# Mutating an antibody Fv against a DUF1508 domain-containing protein

The target is a DUF1508 domain-containing protein from Cyanophyceae.

Target sequence: MPDKIHLILHLGEKLDHLLIVMHRENQGWLFRLVDSEGKILQEQTGFKQAIAAEEQGKQWLSEYLYSL

Starting Fv, its heavy (HC) and light (LC) chains each numbered sequentially: VH: EVQLQQSGAELVKPGASVKLSCTASGFTSEIRFMHWVKQRPEKGLEWIGRINLRNGKTKYDPKFQDKATITADTSSNTAYLQLSSLTSEDTAVYYCAGAVDFKLKYWGQGTTLTVSS VL: DIQMTQSPASLSASVGETVTITCRASGNIYSNLAWYQQKQGKSPQLLVYNAHYLEDGVPSRFSGSGSGTQYSLKINSLQPEDFGSYYCQHNGPSTVTFGGGTKLEIK

A model of the two together, with the target as the first chain:
Amino acid sequence: MPDKIHLILHLGEKLDHLLIVMHRENQGWLFRLVDSEGKILQEQTGFKQAIAAEEQGKQWLSEYLYSL
Amino acid sequence: EVQLQQSGAELVKPGASVKLSCTASGFTSEIRFMHWVKQRPEKGLEWIGRINLRNGKTKYDPKFQDKATITADTSSNTAYLQLSSLTSEDTAVYYCAGAVDFKLKYWGQGTTLTVSS
Amino acid sequence: DIQMTQSPASLSASVGETVTITCRASGNIYSNLAWYQQKQGKSPQLLVYNAHYLEDGVPSRFSGSGSGTQYSLKINSLQPEDFGSYYCQHNGPSTVTFGGGTKLEIK
């Protein structure tokens, strides 16, 4: 089975951005930032724990929101 | 697609300041950050810093925090790099690079700065 | 801050050969790494992002790999237009760091 979604957070002023934290068999834990149109803005892989991916993803989303 | 056009070559004396420019054209809403990168002759690329084109916030490599000031004028789609207290170590080509998301996708042609007595 | 160590600093190779350039990070960068090509007298050009993905228009003879602290750019069957300098780059949330570069020269 390919991907396991662990967490989806709706973030941003209009709650229209997604932080997805998931596990992939050959990439470990990862986060994926997705915009309101479904475009992947950033992805980082190889985290040993879901919480580490989540924390890093929140930091990147914060940086992206200030660019809006 | 975006095009980045940089200002022309500069020859300046030590101790002076200089302000380099980078003007974006085309689909400019695609870029969110403008980065500045230094390349000394036959040396590698050094990141100077970036400016968020939406809110004007900047971030710098600590090496450049007291040397460089990055600003932008959104009405003209232009970012600026001001370098102060110039020395021979500032002689380099300076590139602007436009980030799409977090990738440095668009690069200007470079501006050669020569600091000479 | 994350430091990027790129090796080798220079490399000589012939057309048709396969070469590999490596980049080591001082800490885990979670595949948040890009590769750039800079031909003599030209601006850098993005080749690879997020360690593994080719930028549009980049020939498939280029490939990126790695994870954690160790990353590689592989160029299969070198062409004359591939000679130049190559840089890895980590894009941190606060700062950006380039590797020291690899000059790829024709033998």

All structures and binding outcomes here are computed predictions, and none has been measured.

## LC Y30L and N32H

LC Y30L with N32H likely makes a looser binder than the parent, here the starting Fv. In the parent's CDR-L1, Tyr30 lies along target residues Gln44 to Phe47, with a backbone-to-backbone hydrogen bond to Thr45, and LC Asn32 rests against Gln44. Leucine may cover this strand less well than a flat ring, but the candidate has no reliable pose in which to check.

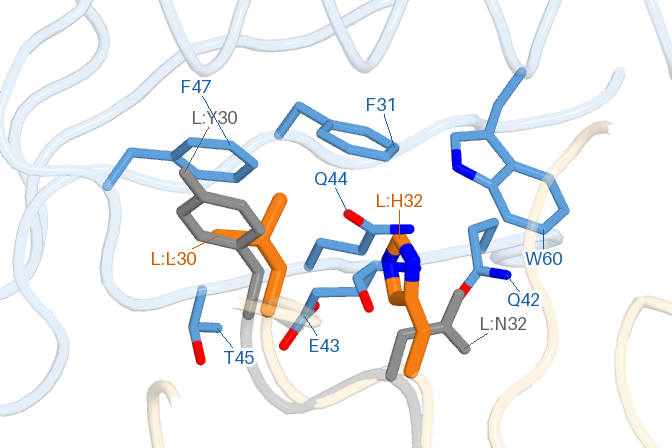
LC Y30L and N32H, overlaid on the parent's pose near target Gln44, Thr45 and Phe47, with old side chains gray, new ones orange and target residues blue. Throughout, dashed lines are the polar contacts of just the one model drawn; the text goes by what most predictions agree on, which may be fewer bonds.

## HC V100G and F102I, LC Y30T

HC V100G and F102I with LC Y30T leave a weaker predicted binder. In CDR-H3, Val100 only grazes target Lys39, but HC Phe102 packs against Gln42, Trp60 and Tyr64. Losing this ring and that of LC Tyr30 plausibly costs packing, although the new contacts cannot be placed with confidence.

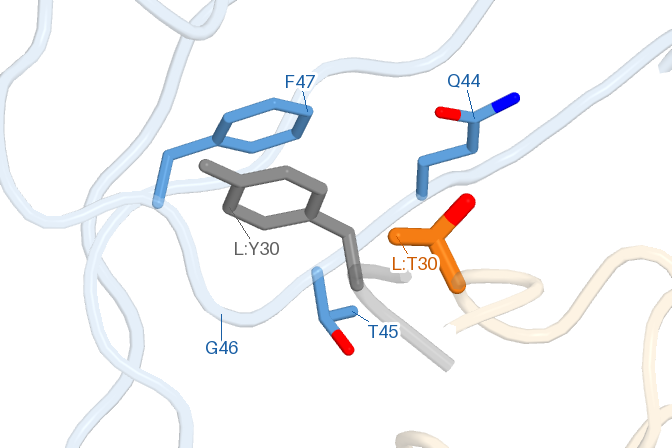
LC Y30T beside target Gln44, Thr45, Gly46 and Phe47.

## HC N55V, LC S31Q and N32L

Introduce HC N55V with LC S31Q and N32L, and predicted binding declines. In the parent, HC Asn55 of CDR-H2 hydrogen-bonds to the target's Tyr66 backbone, LC Ser31 bonds to Thr45, and LC Asn32 meets Gln44. Valine and leucine side chains cannot form hydrogen bonds, and glutamine is longer than serine. The pose is too uncertain to show which change matters.

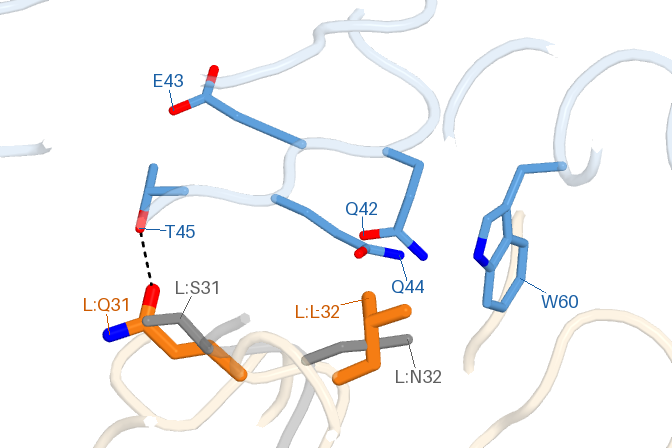
LC S31Q and N32L near target Gln44 and Thr45.

## HC F33Y

For HC F33Y, the computed effect on binding is negative. Phe33, in CDR-H1, packs against Ser67 of the target helix, and tyrosine adds only a hydroxyl. No dependable pose emerges, so the contacts offer no explanation.

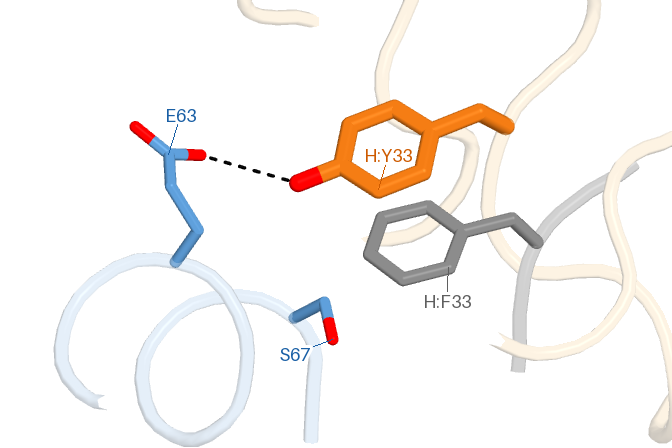
HC F33Y near target Glu63 and Ser67.

## HC F33I, LC Y30L

HC F33I with LC Y30L likely loosens binding. Branched aliphatic side chains replace the rings that meet target Ser67 and the Gln44 to Phe47 strand, respectively. Poorer surface coverage is a possible cause, but the candidate's placement is uncertain.

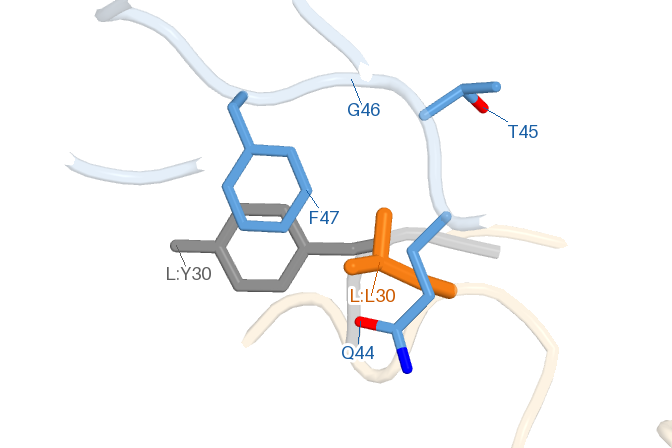
LC Y30L alongside target Gln44 to Phe47.

## HC F102K

HC F102K leaves the Fv a weaker binder in the prediction. A flexible, charged chain replaces the ring lying against target Gln42, Trp60 and Tyr64. Although the new pose is unresolved, this lone mutation suggests that the largely aromatic patch prefers a nonpolar partner.

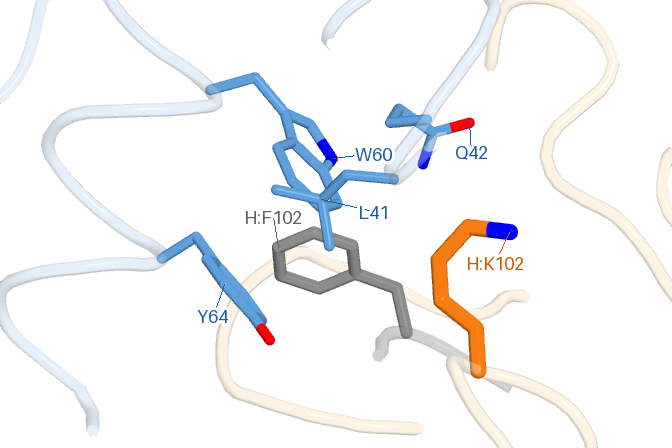
HC F102K among target Leu41, Gln42, Trp60 and Tyr64.

## HC F102Y, LC N91L

With HC F102Y and LC N91L comes a decline in modelled binding. Both HC Phe102 and LC Asn91, in CDR-L3, pack against target Trp60 in the parent. Enlarging both may crowd that tryptophan, though no trustworthy pose confirms it.

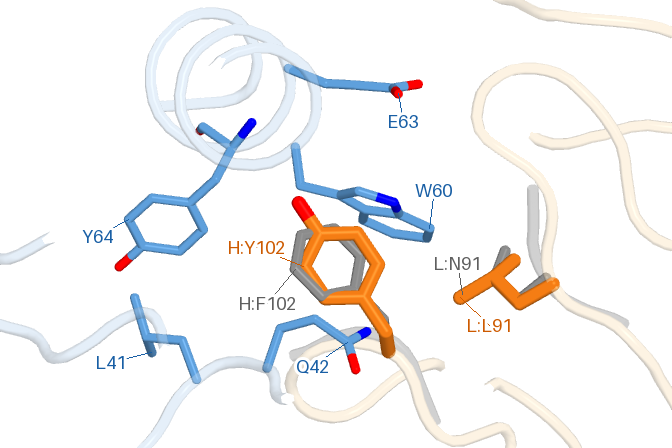
HC F102Y and LC N91L near target Trp60, Glu63 and Tyr64.

## HC R32F, LC Y30L

The computed outcome of HC R32F with LC Y30L is negative for binding. Arg32, in CDR-H1, hydrogen-bonds to target Tyr64 and packs against Tyr64 and Ser67. Phenylalanine cannot supply that bond, and LC Tyr30 again loses its ring. This candidate also lacks a credible pose, so the starting Fv remains the parent.

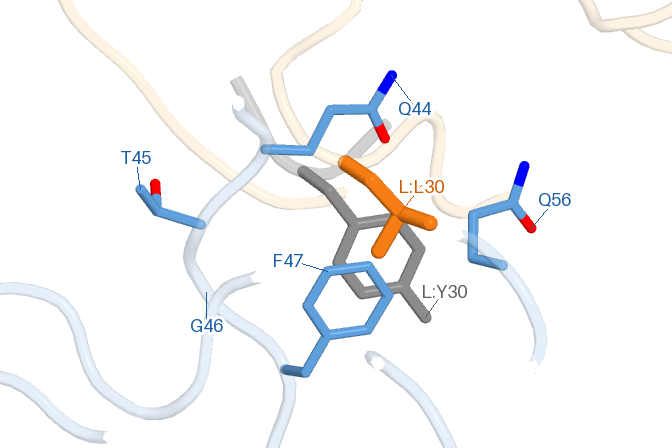
LC Y30L near target Gln44, Thr45 and Phe47.

## HC N52L, LC N91S

HC N52L with LC N91S likely makes a much tighter binder. In CDR-H2, Asn52 hydrogen-bonds to the target's Tyr66 backbone and packs against Ser67; leucine gives up the bond and packs against both residues. The smaller LC Ser91 largely withdraws from target Trp60.

Neighbouring contacts rearrange. HC Arg54 trades packing on Ser67 for hydrogen bonds to the backbones of Tyr66 and Leu68, HC Asn55 shifts from Tyr66's backbone to its side chain, and HC Lys59 loses its salt bridge to Glu63. A better fit at the helix end may explain the gain, but neither mutation is tested alone. This candidate becomes the parent.

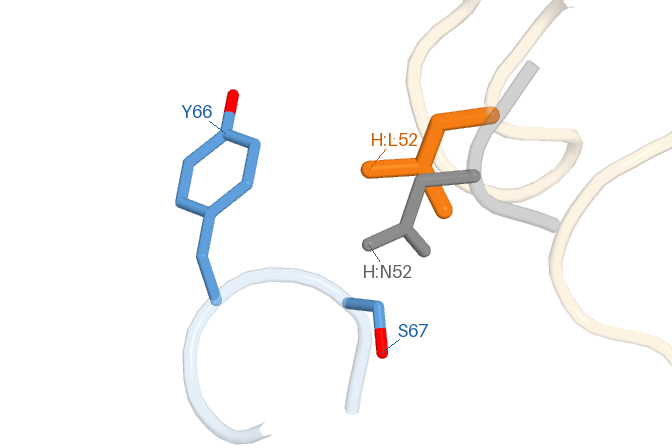
HC N52L beside target Tyr66 and Ser67.

## LC Y30H and P93S

LC Y30H and P93S leave a far weaker predicted binder. LC His30 keeps the backbone pairing with target Thr45, adds another bond to that backbone and packs against Gln44 and Phe47, but loses tyrosine's packing on Thr45 and Gly46. In CDR-L3, Pro93 packs against Gln59 and Trp60, whereas serine merely brushes Glu63. The lost packing seems to outweigh the extra bond, and the parent stays.

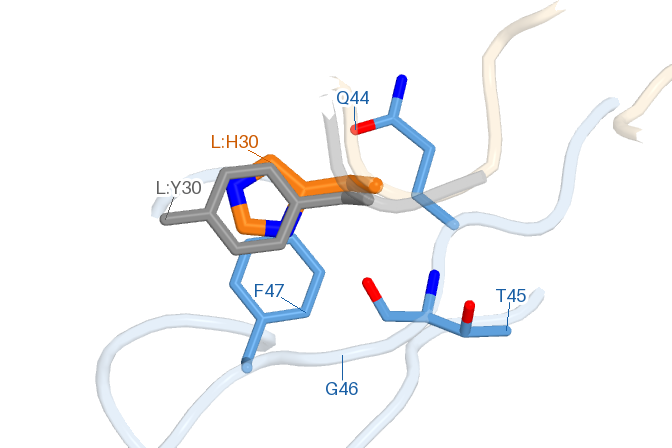
LC Y30H along target Gln44 to Phe47.

## HC F33Y on the new parent

Introduce HC F33Y into this parent, and predicted binding improves. The ring still packs against target Ser67, while its hydroxyl donates a hydrogen bond to Glu63. The same mutation fared worse in the starting Fv, so its value apparently depends on HC Leu52, LC Ser91 or both, perhaps through how they seat the ring. It is carried forward.

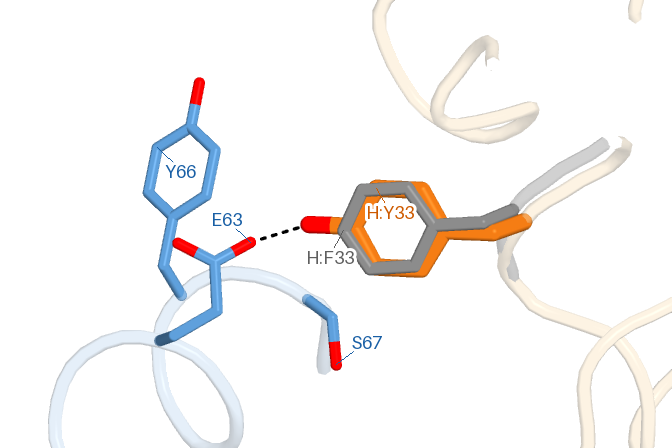
HC F33Y near target Glu63, Tyr66 and Ser67.

## HC R32L and V100Q, LC N50R

For HC R32L and V100Q with LC N50R, the computed effect on binding is strongly negative. HC Arg32 now packs against target Ser67 and Leu68, while leucine only skims Tyr64. HC Gln100 gains a hydrogen bond to Lys39 where valine had no steady contact. In CDR-L2, Arg50 packs against Glu43, which asparagine hardly reached, but LC Tyr53 loses its hydrogen bond to that glutamate. The new contacts apparently fail to repay the losses, and the candidate is dropped.

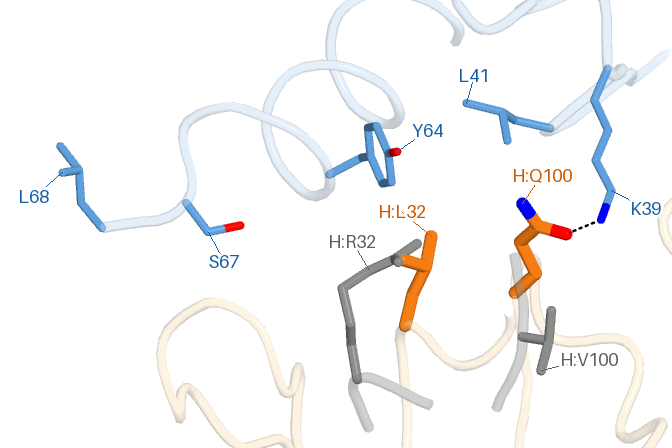
HC R32L and V100Q near target Lys39, Tyr64, Ser67 and Leu68.

## HC R54A, LC N50Y

HC R54A with LC N50Y likely makes a much looser binder. LC Tyr50 packs against target Leu41 and Gln42 and bonds to the Leu41 backbone, and packing grows elsewhere too. HC Ala54, however, loses arginine's packing on Leu68 and its bonds to the Tyr66 and Leu68 backbones, retaining just a slight touch on Ser67. Arginine suits the exposed carbonyls at a helix end, so its removal is the likelier cause, though unproven. Neither mutation is kept.

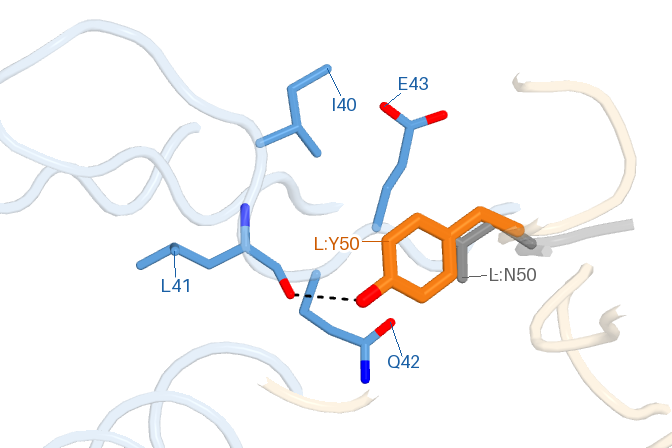
LC N50Y beside target Ile40 to Glu43.

## HC K57N, LC P93L

HC K57N and LC P93L leave a stronger predicted binder. HC residue 57, in CDR-H2, hardly reaches target Tyr66 as either lysine or asparagine. LC Pro93 packs only against Trp60 in this parent, whereas leucine spans Gln59, Trp60 and Glu63. That wider coverage of the helix is the visible gain, though removing the lysine's charge may contribute. Both mutations are carried forward.

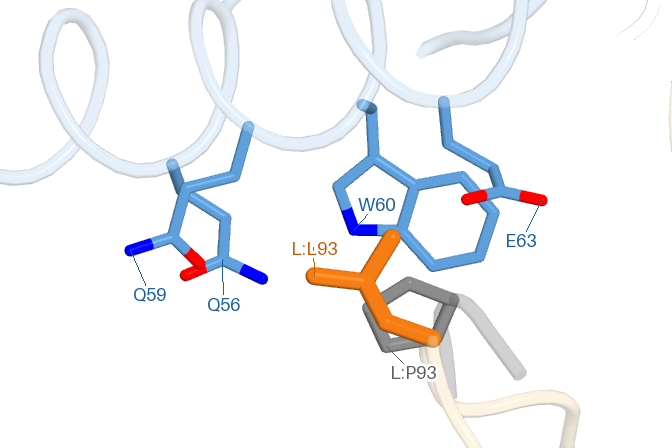
LC P93L near target Gln59, Trp60 and Glu63.

## HC N55Y and D101L, LC S31D

Introduce HC N55Y and D101L with LC S31D, and modelled binding declines steeply. In CDR-H3, Leu101 keeps aspartate's packing on target Leu41 and adds Tyr64, but forfeits the salt bridge to Lys39. HC Tyr55 bonds to the Leu68 backbone instead of Tyr66, while LC Asp31 preserves the bond to Thr45.

Nearby, HC Arg54 loses its bond to the Tyr66 backbone, and HC Arg32 loses its Ser67 bond and Leu68 packing. The broken charge pair and the disturbed helix end may both count against the candidate, which is set aside.

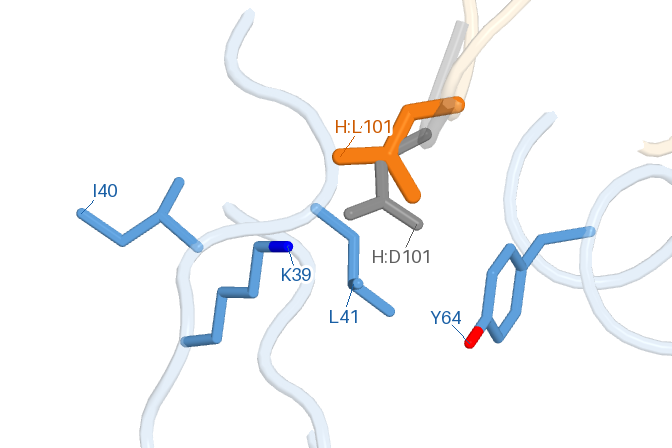
HC D101L near target Lys39, Leu41 and Tyr64.

## HC E30I, LC N50F and G92D

The computed outcome of HC E30I with LC N50F and G92D is positive for binding. HC residue 30 has no steady target contact before or after, and LC residue 92 stays at the fringe of target Trp60. LC Phe50, however, packs along Ile40, Leu41, Gln42 and Glu43, where asparagine scarcely made contact.

LC Tyr53 gains packing on Ile40 and HC Phe102 on Glu63, although HC Arg32 loses its Ser67 bond and HC Lys103 comes near the like-charged Lys39. The added packing may help, but no mutation is isolated. All three enter the parent.

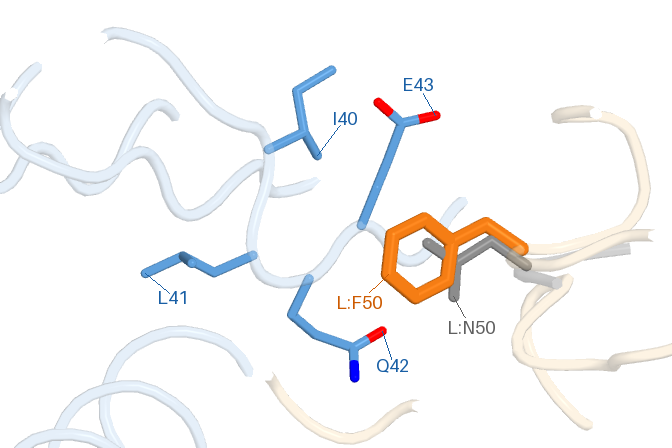
LC N50F along target Ile40, Leu41, Gln42 and Glu43.

## HC R32T and F102Y

HC R32T with F102Y likely loosens binding. The short HC Thr32 gives up arginine's packing on target Ser67 and Leu68, only grazing the serine. HC Tyr102 retains the contacts with Trp60, Glu63 and Tyr64 and bonds to the Glu63 backbone, but HC Arg50 loses its salt bridge to Glu63. The added bond seems poor compensation, and the parent stands.

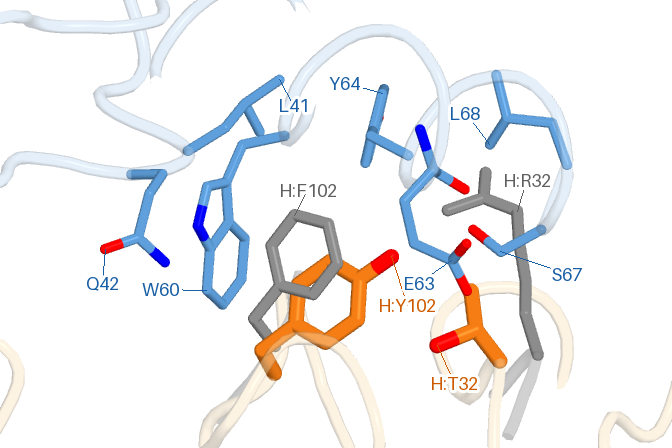
HC R32T and F102Y near target Trp60, Glu63, Tyr64, Ser67 and Leu68.

## HC N57L, LC F50I and S91D

HC N57L with LC F50I and S91D leaves a binder predicted to be about as good as the parent. LC Ile50 keeps contact with target Gln42 and Glu43 but loses Ile40 and Leu41. HC Leu57 and LC Asp91 turn marginal contacts into packing on Tyr66 and Trp60, respectively. Gains and losses may cancel, or each may be small. The parent is retained.

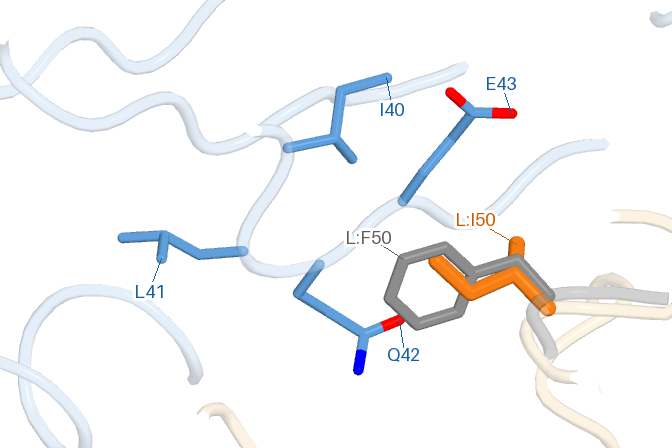
LC F50I beside target Ile40 to Glu43.

## The final design and the target's preferences

The best design carries HC E30I, F33Y, N52L and K57N with LC N50F, N91S, G92D and P93L. It is predicted to bind far better than the starting Fv, with a confidently modelled interface.

Final sequences: VH: EVQLQQSGAELVKPGASVKLSCTASGFTSIIRYMHWVKQRPEKGLEWIGRILLRNGNTKYDPKFQDKATITADTSSNTAYLQLSSLTSEDTAVYYCAGAVDFKLKYWGQGTTLTVSS VL: DIQMTQSPASLSASVGETVTITCRASGNIYSNLAWYQQKQGKSPQLLVYFAHYLEDGVPSRFSGSGSGTQYSLKINSLQPEDFGSYYCQHSDLSTVTFGGGTKLEIK

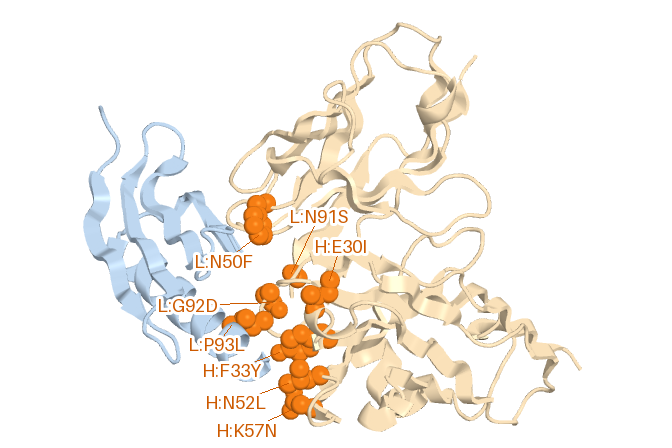
The final complex, with the target pale blue, the binder pale orange and side chains that differ from the start as orange spheres.

Along the target helix, the predictions favor nonpolar packing edged by hydrogen bonds. HC Phe102 and LC Leu93 cover the face around Trp60, and HC Leu52 meets Tyr66 and Ser67. Target Glu63 takes a salt bridge from HC Arg50 and a hydrogen bond from HC Tyr33, which helps only once HC Leu52 and LC Ser91 are present. The helix end suits long arginines at HC 32 and 54, with HC Asn55 bonding to Tyr66.

Along the target strand, they favor an aromatic ring at LC 30 over Gln44 to Phe47, as tyrosine, and a hydrogen-bonding side chain at LC 31 for Thr45. LC Phe50 and Tyr53 cover Ile40 to Glu43, although isoleucine at LC 50 is tolerated alongside other mutations. The adjoining target Lys39 pairs with an acid at HC 101.

The predictions disfavor lysine at HC 102 and, with less certainty because the mutations come in groups, replacing LC Tyr30, HC Phe102, HC Arg32, HC Arg54 or HC Asp101. They also argue against adding a hydrogen bond at the expense of established packing or a salt bridge.